The starting design is an antibody Fv directed at a Cro/Cl family transcriptional regulator from Pseudomonadota.

Starting design: VH: QVQLVQSGAEVKKPGSSVKVSCKASGYDFDDGEDSWVRQAPGQGLEWIGGIETLDDYTNYNAKFQGRVTITVDKSTTTAYMELSSLRSEDTAVYFCARRVFSGDGLGPEVWGQGTTVTVSS VL: DIQMTQSPSSLSASVGDRVTITCKASQSIWYQVAWYQQKPGKAPKFLIYAASSRASGVPDRFSGSGSGTDFTLTISSLQPEDFATYFCQQAYVRPKTFGQGTKLEIK

Target: MEELKHFLNSLSLKEQRDFAERCGTTLGYLRKSISKKSILGAEICVAIERESKGEVTRKHLVPHWEFRWPELIE

Backbone model:
């Protein structure tokens, strides 16, 4: 979640909102999830990794990501 | 259970303005988005713009930029859309829609009943 | 802007039929398509979001599929209340855009 926070803060406000829209959610929802350390849904996590071009990964977003995506274990 | 109730039908002259209201009940305006869509008679759906309610950020379809203002009053849970410099082609039903978040964060929508705006001389 | 092209523009079918409506985006929108049902004089009813998720209260005879640019709404066994106009919408980028609609009529 800190990685997502830093990534968003590197963007302009317009870019942050456009990013959230491309992930299927709102900037307000993402910011609230960061503040409350909420676990994001699987679709949104995949979209964040895609739309950040890998700067924010599903591993960054989800504690115990191995249970959700065992195929990512190296 | 969010319900959206819109203001009543309007008949307007060319060059005037209209302000349509959309009152939400049963839910809070914290981190969502309210959108406005119109439908001219016998036509499809056209997105006008929206407002993100956390900080009142608006985004408008370029077609309406300069003529539309979307606002929200959080104390009454009511969104507003004002369209100015009305023309006959603005005759349409105007809908509000609110994104209502599920546990997956994707935010499915609830729609108001529509407000008919007729622009005629 | 992303164009959404629906096919067919109109369709005649009988109660009990399986019908398929398609929607093509002018560029990839990944999974970010919604489907709406609209009856004359009524607001659009939200049916499907995120390509395949049914909105609350939508019967399971409605299903959505697809990803990227090609999307499908399927009604597995048509009921009398399903005769309506159907719209797809992309929700990937602004402005949000709708397909032109598919009118489903009773045969």
């Amino acid at each position: 979640m800190e990685e997502l926070k830093h990534f968003l803060n590197s963007l302009s406000l317009k870019e942050q909102r456009d990013f959230a829209e491309r992930c299927g959610t709102t900037l307000g929802y993402l910011r609230k999830s960061i503040s409350k350390k909420s676990i994001l849904g699987a679709e949104i996590c995949v979209a964040i990794e895609r739309e950040s071009k890998g700067e924010v990964t599903r591993k960054h977003l989800v504690p115990h990501w191995e249970f959700r995506w065992p195929e990512l274990i190296e | 259970q969010v319900q959206l109730v819109q203001s009543g039908a309007e008949v307007k002259k060319p060059g005037s303005s209209v302000k349509v209201s959309c009152k939400a009940s049963g839910y809070d305006f914290d981190d969502g988005e309210d959108s406005w869509v119109r439908q001219a008679p016998g036509q499809g759906l056209e997105w006008i713009g929206g407002i993100e309610t956390l900080d009142d950020y608006t985004n408008y379809n370029a077609k309406f930029q300069g003529r539309v203002t979307i606002t929200v009053d959080k104390s009454t849970t009511t969104a507003y859309m004002e369209l100015s410099s009305l023309r006959s082609e603005d005759t349409a039903v105007y809908f509000c829609a609110r994104r209502v978040f599920s546990g997956d964060g994707l935010g499915p929508e609830v729609w108001g009943q529509g407000t008919t705006v007729t622009v005629s001389s | 802007d992303i164009q959404m092209t629906q096919s067919p523009s109109s369709l005649s079918a009988s109660v009990g039929d399986r019908v398929t409506i398609t929607c093509k985006a002018s560029q990839s929108i990944w999974y970010q398509v919604a489907w709406y049902q609209q009856k004359p004089g009524k607001a659009p009813k939200f049916l499907i979001y995120a390509a395949s998720s049914r909105a609350s209260g939508v019967p399971d005879r409605f299903s959505g599929s697809g990803s990227g640019t090609d999307f499908t709404l399927t009604i597995s066994s048509l009921q009398p209340e399903d005769f309506a106009t159907y719209f797809c919408q992309q929700a990937y980028v602004r402005p949000k855009t709708f397909g032109q609609g598919t009118k489903l009529e009773i045969k």

All structures and binding effects here are computed, not measured. Numbering runs sequentially along each chain. Binder residues carry a VH or VL label, and unlabelled residues are the target's.

The Fv sits across a charged helix and the loop that follows it. VH E52 and VH D55 form salt bridges with the target's R17, while VH R99 and VL R94 pair with E21. CDR-H3 lies over T25, T26, Y29 and I44. To one side, VL W30 rests against R50, and VL Y92 meets R22 and E51.

## Design 1: VH R99->Y

Problem: Is tighter or looser binding predicted after VH R99->Y?

Solution: Looser. The CDR-H3 arginine forms a salt bridge with E21 and a hydrogen bond to the T25 backbone, whereas tyrosine finds no lasting partner. Removing a positive charge near an acidic residue may explain the cost. The starting design remains the working design.

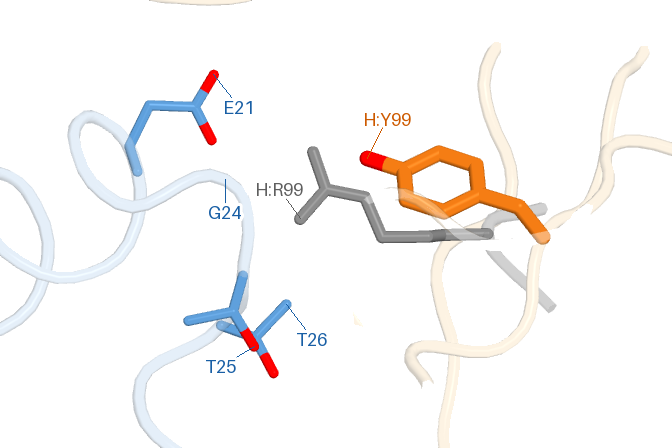
VH R99->Y near E21, T25 and T26, with the old side chain gray, the new one orange and target residues blue. Dashes in these pictures mark polar contacts in a single prediction; the description keeps to bonds found in a majority of the models.

## Design 2: VH D55->G

Problem: Does VH D55->G disrupt the modelled association with the target?

Solution: Yes, it does. This CDR-H2 aspartate pairs with R17, and glycine has no side chain to take over. The lost salt bridge is the likely cause, and aspartate stays.

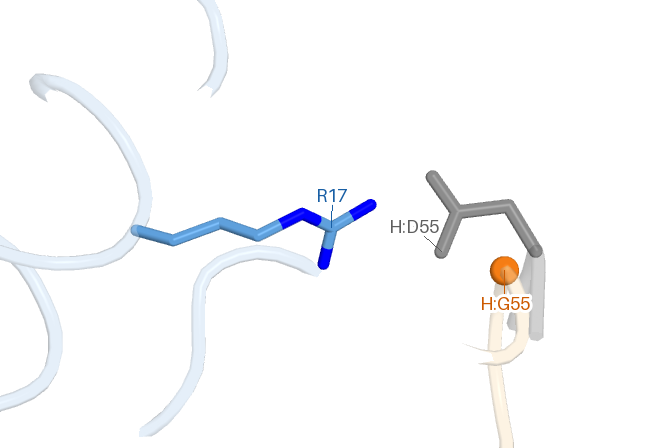
VH D55->G beside the target's R17.

## Design 3: VH Y57->G

Problem: Is the VH Y57->G variant predicted to bind more strongly?

Solution: No, it appears comparable. The CDR-H2 tyrosine lies against R17, which glycine only grazes. The ring seems to contribute little, but removing it brings no advantage, so it stays.

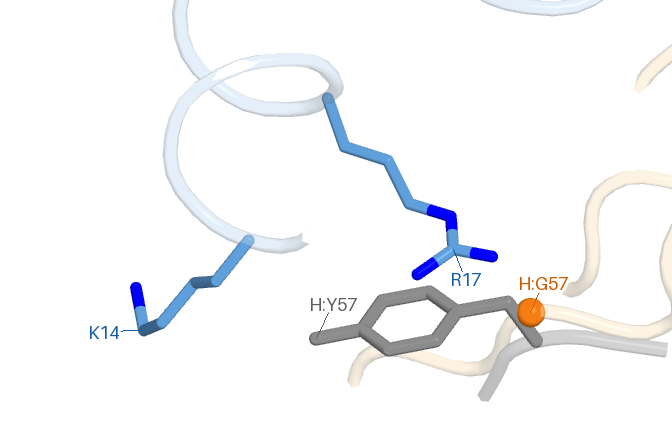
VH Y57->G with the target's K14 and R17.

## Design 4: VH L106->I

Problem: Would VH L106->I help or hurt the predicted interaction?

Solution: Neither, really. Leucine in CDR-H3 leans on I44, while isoleucine gives up that contact and just brushes G24. A hydrophobic side chain of the same size appears tolerable here. The working design is unchanged.

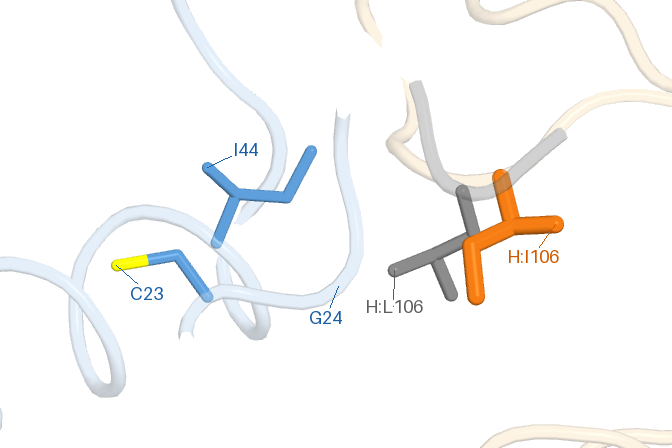
VH L106->I with the target's C23, G24 and I44.

## Design 5: VH D55->Q

Problem: Does computed binding tighten or loosen after VH D55->Q?

Solution: It loosens. Glutamine is polar but uncharged, and trades the R17 salt bridge for glancing contact with L27 and G28. A new backbone hydrogen bond between VH G103 and G41 does not make up the difference. Since glycine also fares worse, the negative charge probably matters, and aspartate is retained.

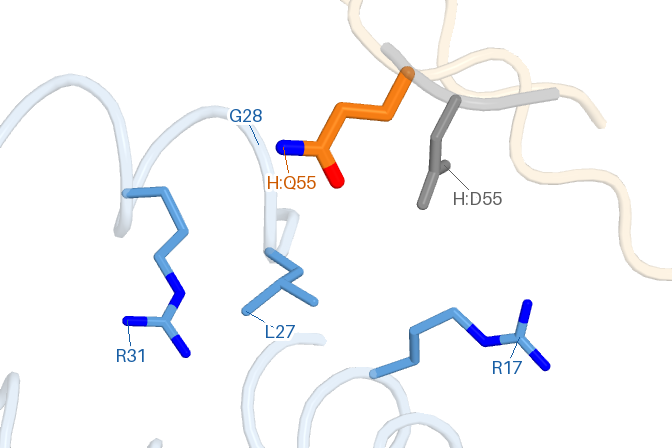
VH D55->Q among the target's R17, L27, G28 and R31.

## Design 6: VH G105->M

Problem: Is VH G105->M expected to disrupt association?

Solution: No, it is predicted to promote it. The CDR-H3 glycine offers a backbone hydrogen bond to T25, whereas methionine settles against G24 and I44, as VH L106 leaves I44. Next door, VH D104 gains contact with Y29 and L40 and a hydrogen bond to the G41 backbone. The benefit may come both from a flexible nonpolar side chain covering I44 and from the loop's altered fit. This becomes the working design.

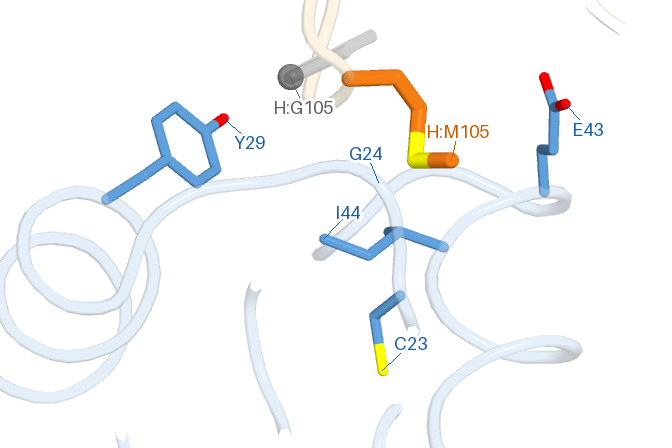
VH G105->M with the target's G24, Y29, E43 and I44.

## Design 7: VL W30->Y

Problem: Is stronger binding predicted for the VL W30->Y variant?

Solution: No, it looks much the same. Either ring at this CDR-L1 position lies against R50, in keeping with the way flat aromatic faces suit arginine. Tryptophan stays.

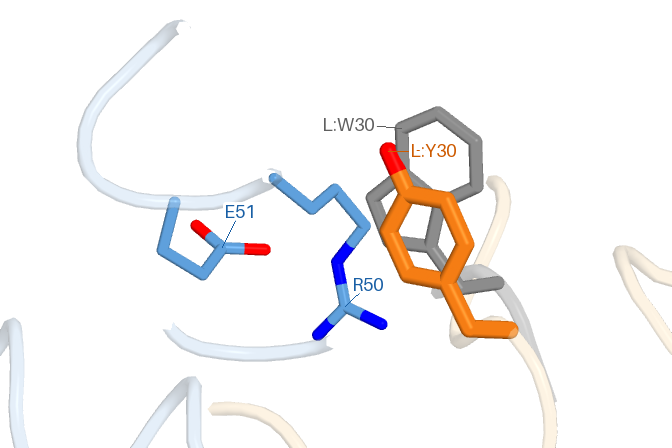
VL W30->Y beside the target's R50 and E51.

## Design 8: VL R94->N

Problem: Would VL R94->N help or hurt the modelled interaction?

Solution: Neither. The CDR-L3 arginine lies along E21 and forms a salt bridge with it, while the shorter asparagine hardly reaches it. This particular charge pair seems dispensable, though the substitution is not adopted.

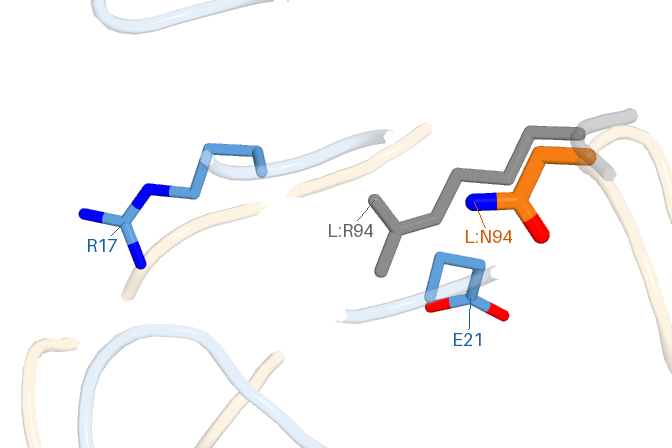
VL R94->N with the target's R17 and E21.

## Design 9: VH D31->M

Problem: Tighter or looser predicted binding after VH D31->M?

Solution: Neither, really. The CDR-H1 aspartate's salt bridge with K32 gives way to methionine resting on Y29. Elsewhere, VL R94 gains a salt bridge with D18, and VL Q32 loses a hydrogen bond to R50. Gains and losses may cancel, and the working design keeps aspartate.

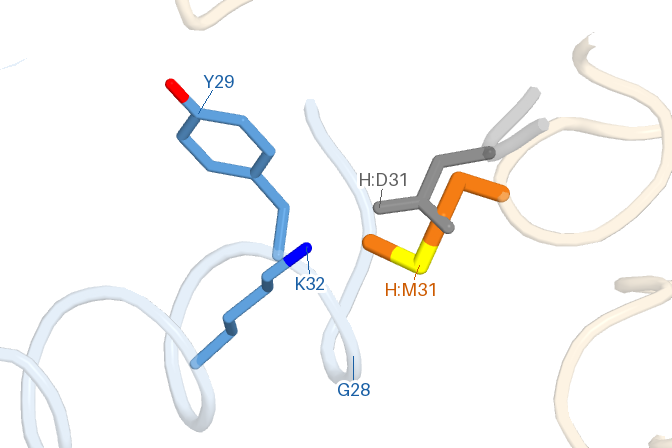
VH D31->M near the target's G28, Y29 and K32.

## Design 10: VL A91->R

Problem: Does VL A91->R disrupt the computed association?

Solution: No, association is predicted to improve. Alanine and arginine alike make only marginal contact with E21 from this CDR-L3 position, so the contacts do not explain the gain. Extra positive charge near E21 is one possibility. The substitution joins VH G105->M in the working design.

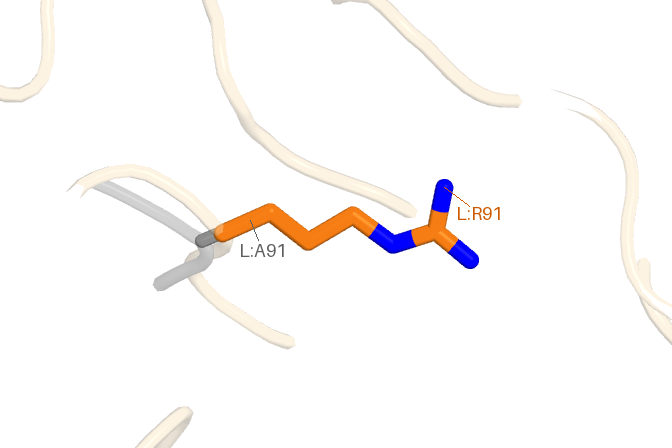
VL A91->R, with no target residue near enough to be drawn.

## Design 11: VL Q32->F

Problem: Is the VL Q32->F variant predicted to bind more strongly?

Solution: No, it appears to bind more weakly. The CDR-L1 glutamine skims R50 and the stretch from E21 to G24. Phenylalanine presses against R22, and the salt bridge between VH D31 and K32 disappears. A bulky nonpolar ring may fit poorly in these polar surroundings, and glutamine stays.

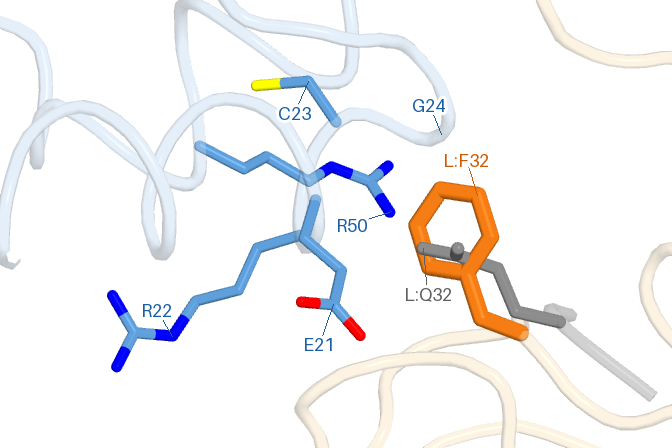
VL Q32->F with the target's E21, R22, G24 and R50.

## Design 12: VH R99->K

Problem: Is VH R99->K expected to help or hurt the interaction?

Solution: Neither, really. In the current working design this arginine no longer holds a stable contact with the target, and lysine makes none either. Unlike tyrosine, lysine preserves the charge, which may be enough, although the two are tried in different backgrounds. Arginine is retained.

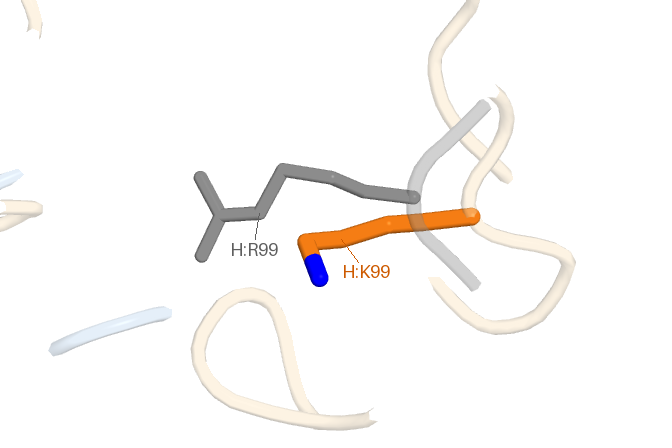
VH R99->K, with no target residue close enough to show.

## Design 13: VL W30->L

Problem: Is modelled binding tighter or looser after VL W30->L?

Solution: Looser. Leucine loses tryptophan's hold on R50 and only grazes E51, while VL Y92 also lets go of E51. Because tyrosine is tolerated here, the position seems to need an aromatic ring more than hydrophobicity alone. The substitution is dropped.

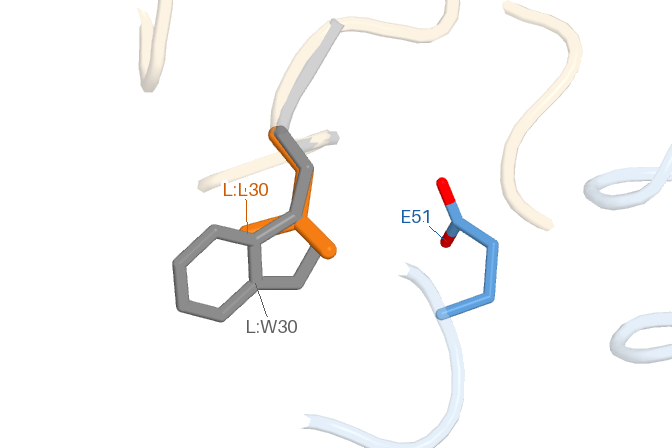
VL W30->L near the target's E51, with the old binder overlaid on the new pose.

## Design 14: VH L106->F

Problem: Does VH L106->F disrupt the predicted association?

Solution: Yes. In the working design, leucine now sits against T26 and shares a backbone hydrogen bond with G24. Phenylalanine keeps only a faint contact with G24, and VH D104 loses its hydrogen bonds to T25 and Y29. Given the earlier tolerance of isoleucine, the larger ring probably unsettles the loop. Leucine stays.

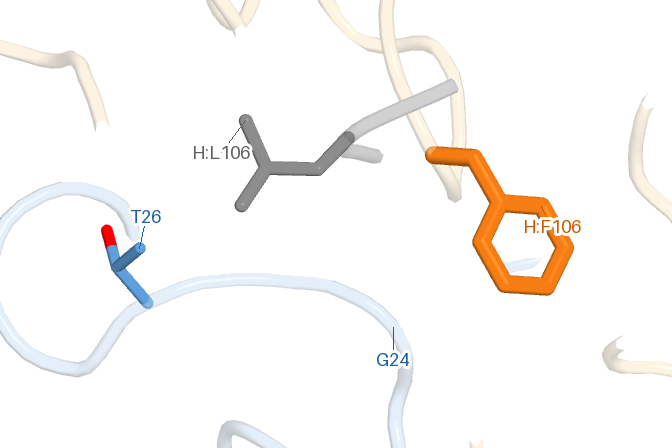
VH L106->F beside the target's G24 and T26.

## Design 15: VL K96->R

Problem: Is the VL K96->R variant expected to bind more strongly?

Solution: No, it appears comparable. This CDR-L3 lysine forms a salt bridge with E21 in the working design, and arginine does likewise. Either positive side chain seems to serve, and lysine is kept.

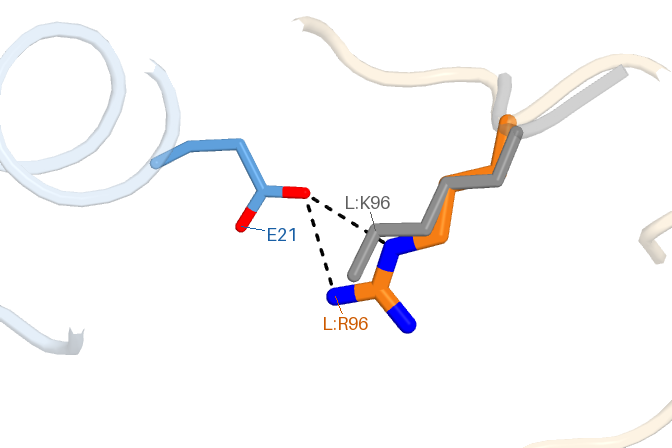
VL K96->R beside the target's E21.

## Design 16: VL Y92->T

Problem: Would VL Y92->T help or hurt the computed interaction?

Solution: Hurt. The CDR-L3 tyrosine spans R22 and E51 and hydrogen-bonds to the latter. Threonine keeps only the R22 contact, and neighbouring VL V93 draws away from R22. Threonine also has a hydroxyl but is probably too short to reach E51. Tyrosine stays.

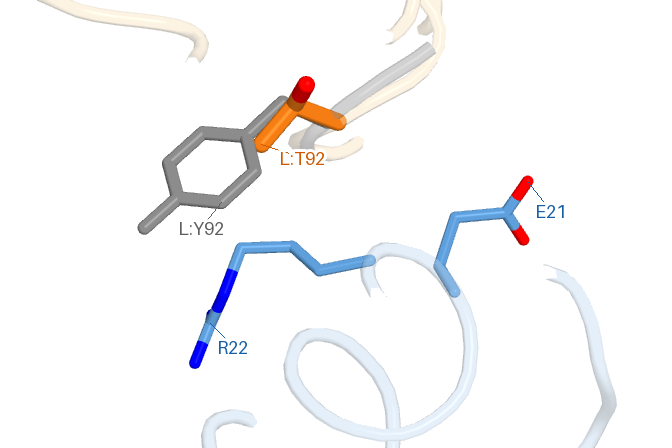
VL Y92->T near the target's E21 and R22, with the old binder overlaid on the new pose.

## Design 17: VL Y31->N

Problem: Is binding predicted to be tighter or looser after VL Y31->N?

Solution: Neither. The CDR-L1 tyrosine lightly brushes E43, A47 and R50, whereas asparagine hydrogen-bonds to E43. Such a bond may add little when it merely replaces bonds to water. The working design is unchanged.

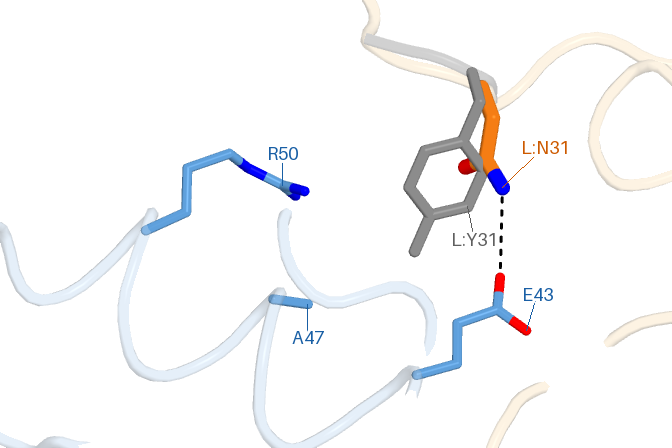
VL Y31->N with the target's E43, A47 and R50.

## What this target wants

The best design carries VH G105->M and VL A91->R. It is predicted to be far better than the start, with moderate confidence in the modelled interface.

Final design: VH: QVQLVQSGAEVKKPGSSVKVSCKASGYDFDDGEDSWVRQAPGQGLEWIGGIETLDDYTNYNAKFQGRVTITVDKSTTTAYMELSSLRSEDTAVYFCARRVFSGDMLGPEVWGQGTTVTVSS VL: DIQMTQSPSSLSASVGDRVTITCKASQSIWYQVAWYQQKPGKAPKFLIYAASSRASGVPDRFSGSGSGTDFTLTISSLQPEDFATYFCQQRYVRPKTFGQGTKLEIK

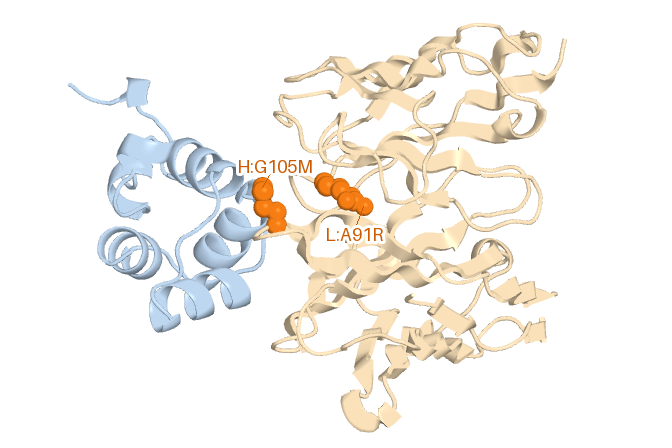
The final complex, with the target pale blue, the binder pale orange and the side chains from VH G105->M and VL A91->R as orange spheres.

The predictions favor a binder that complements the target's charged helix. That means an acidic side chain at VH 55 facing R17, and probably positive charge around E21. Lysine and arginine do equally well at VL 96 and VH 99, while the salt bridge from VL 94 appears optional. Arginine is favored over alanine at VL 91, for reasons the contacts leave open.

In CDR-H3, they favor methionine at VH 105 against G24 and I44, with VH D104 seated by Y29, L40 and G41, and a medium-sized aliphatic residue at VH 106. In the light chain, they favor an aromatic ring at VL 30 against R50 and a tyrosine at VL 92 that reaches E51. VH 31, VH 57 and VL 31 each tolerate the replacement tried.

The predictions argue against removing the charge at VH 55, placing tyrosine at VH 99, replacing the rings at VL 30 or VL 92 with smaller nonaromatic side chains, and introducing phenylalanine at VL 32 or VH 106.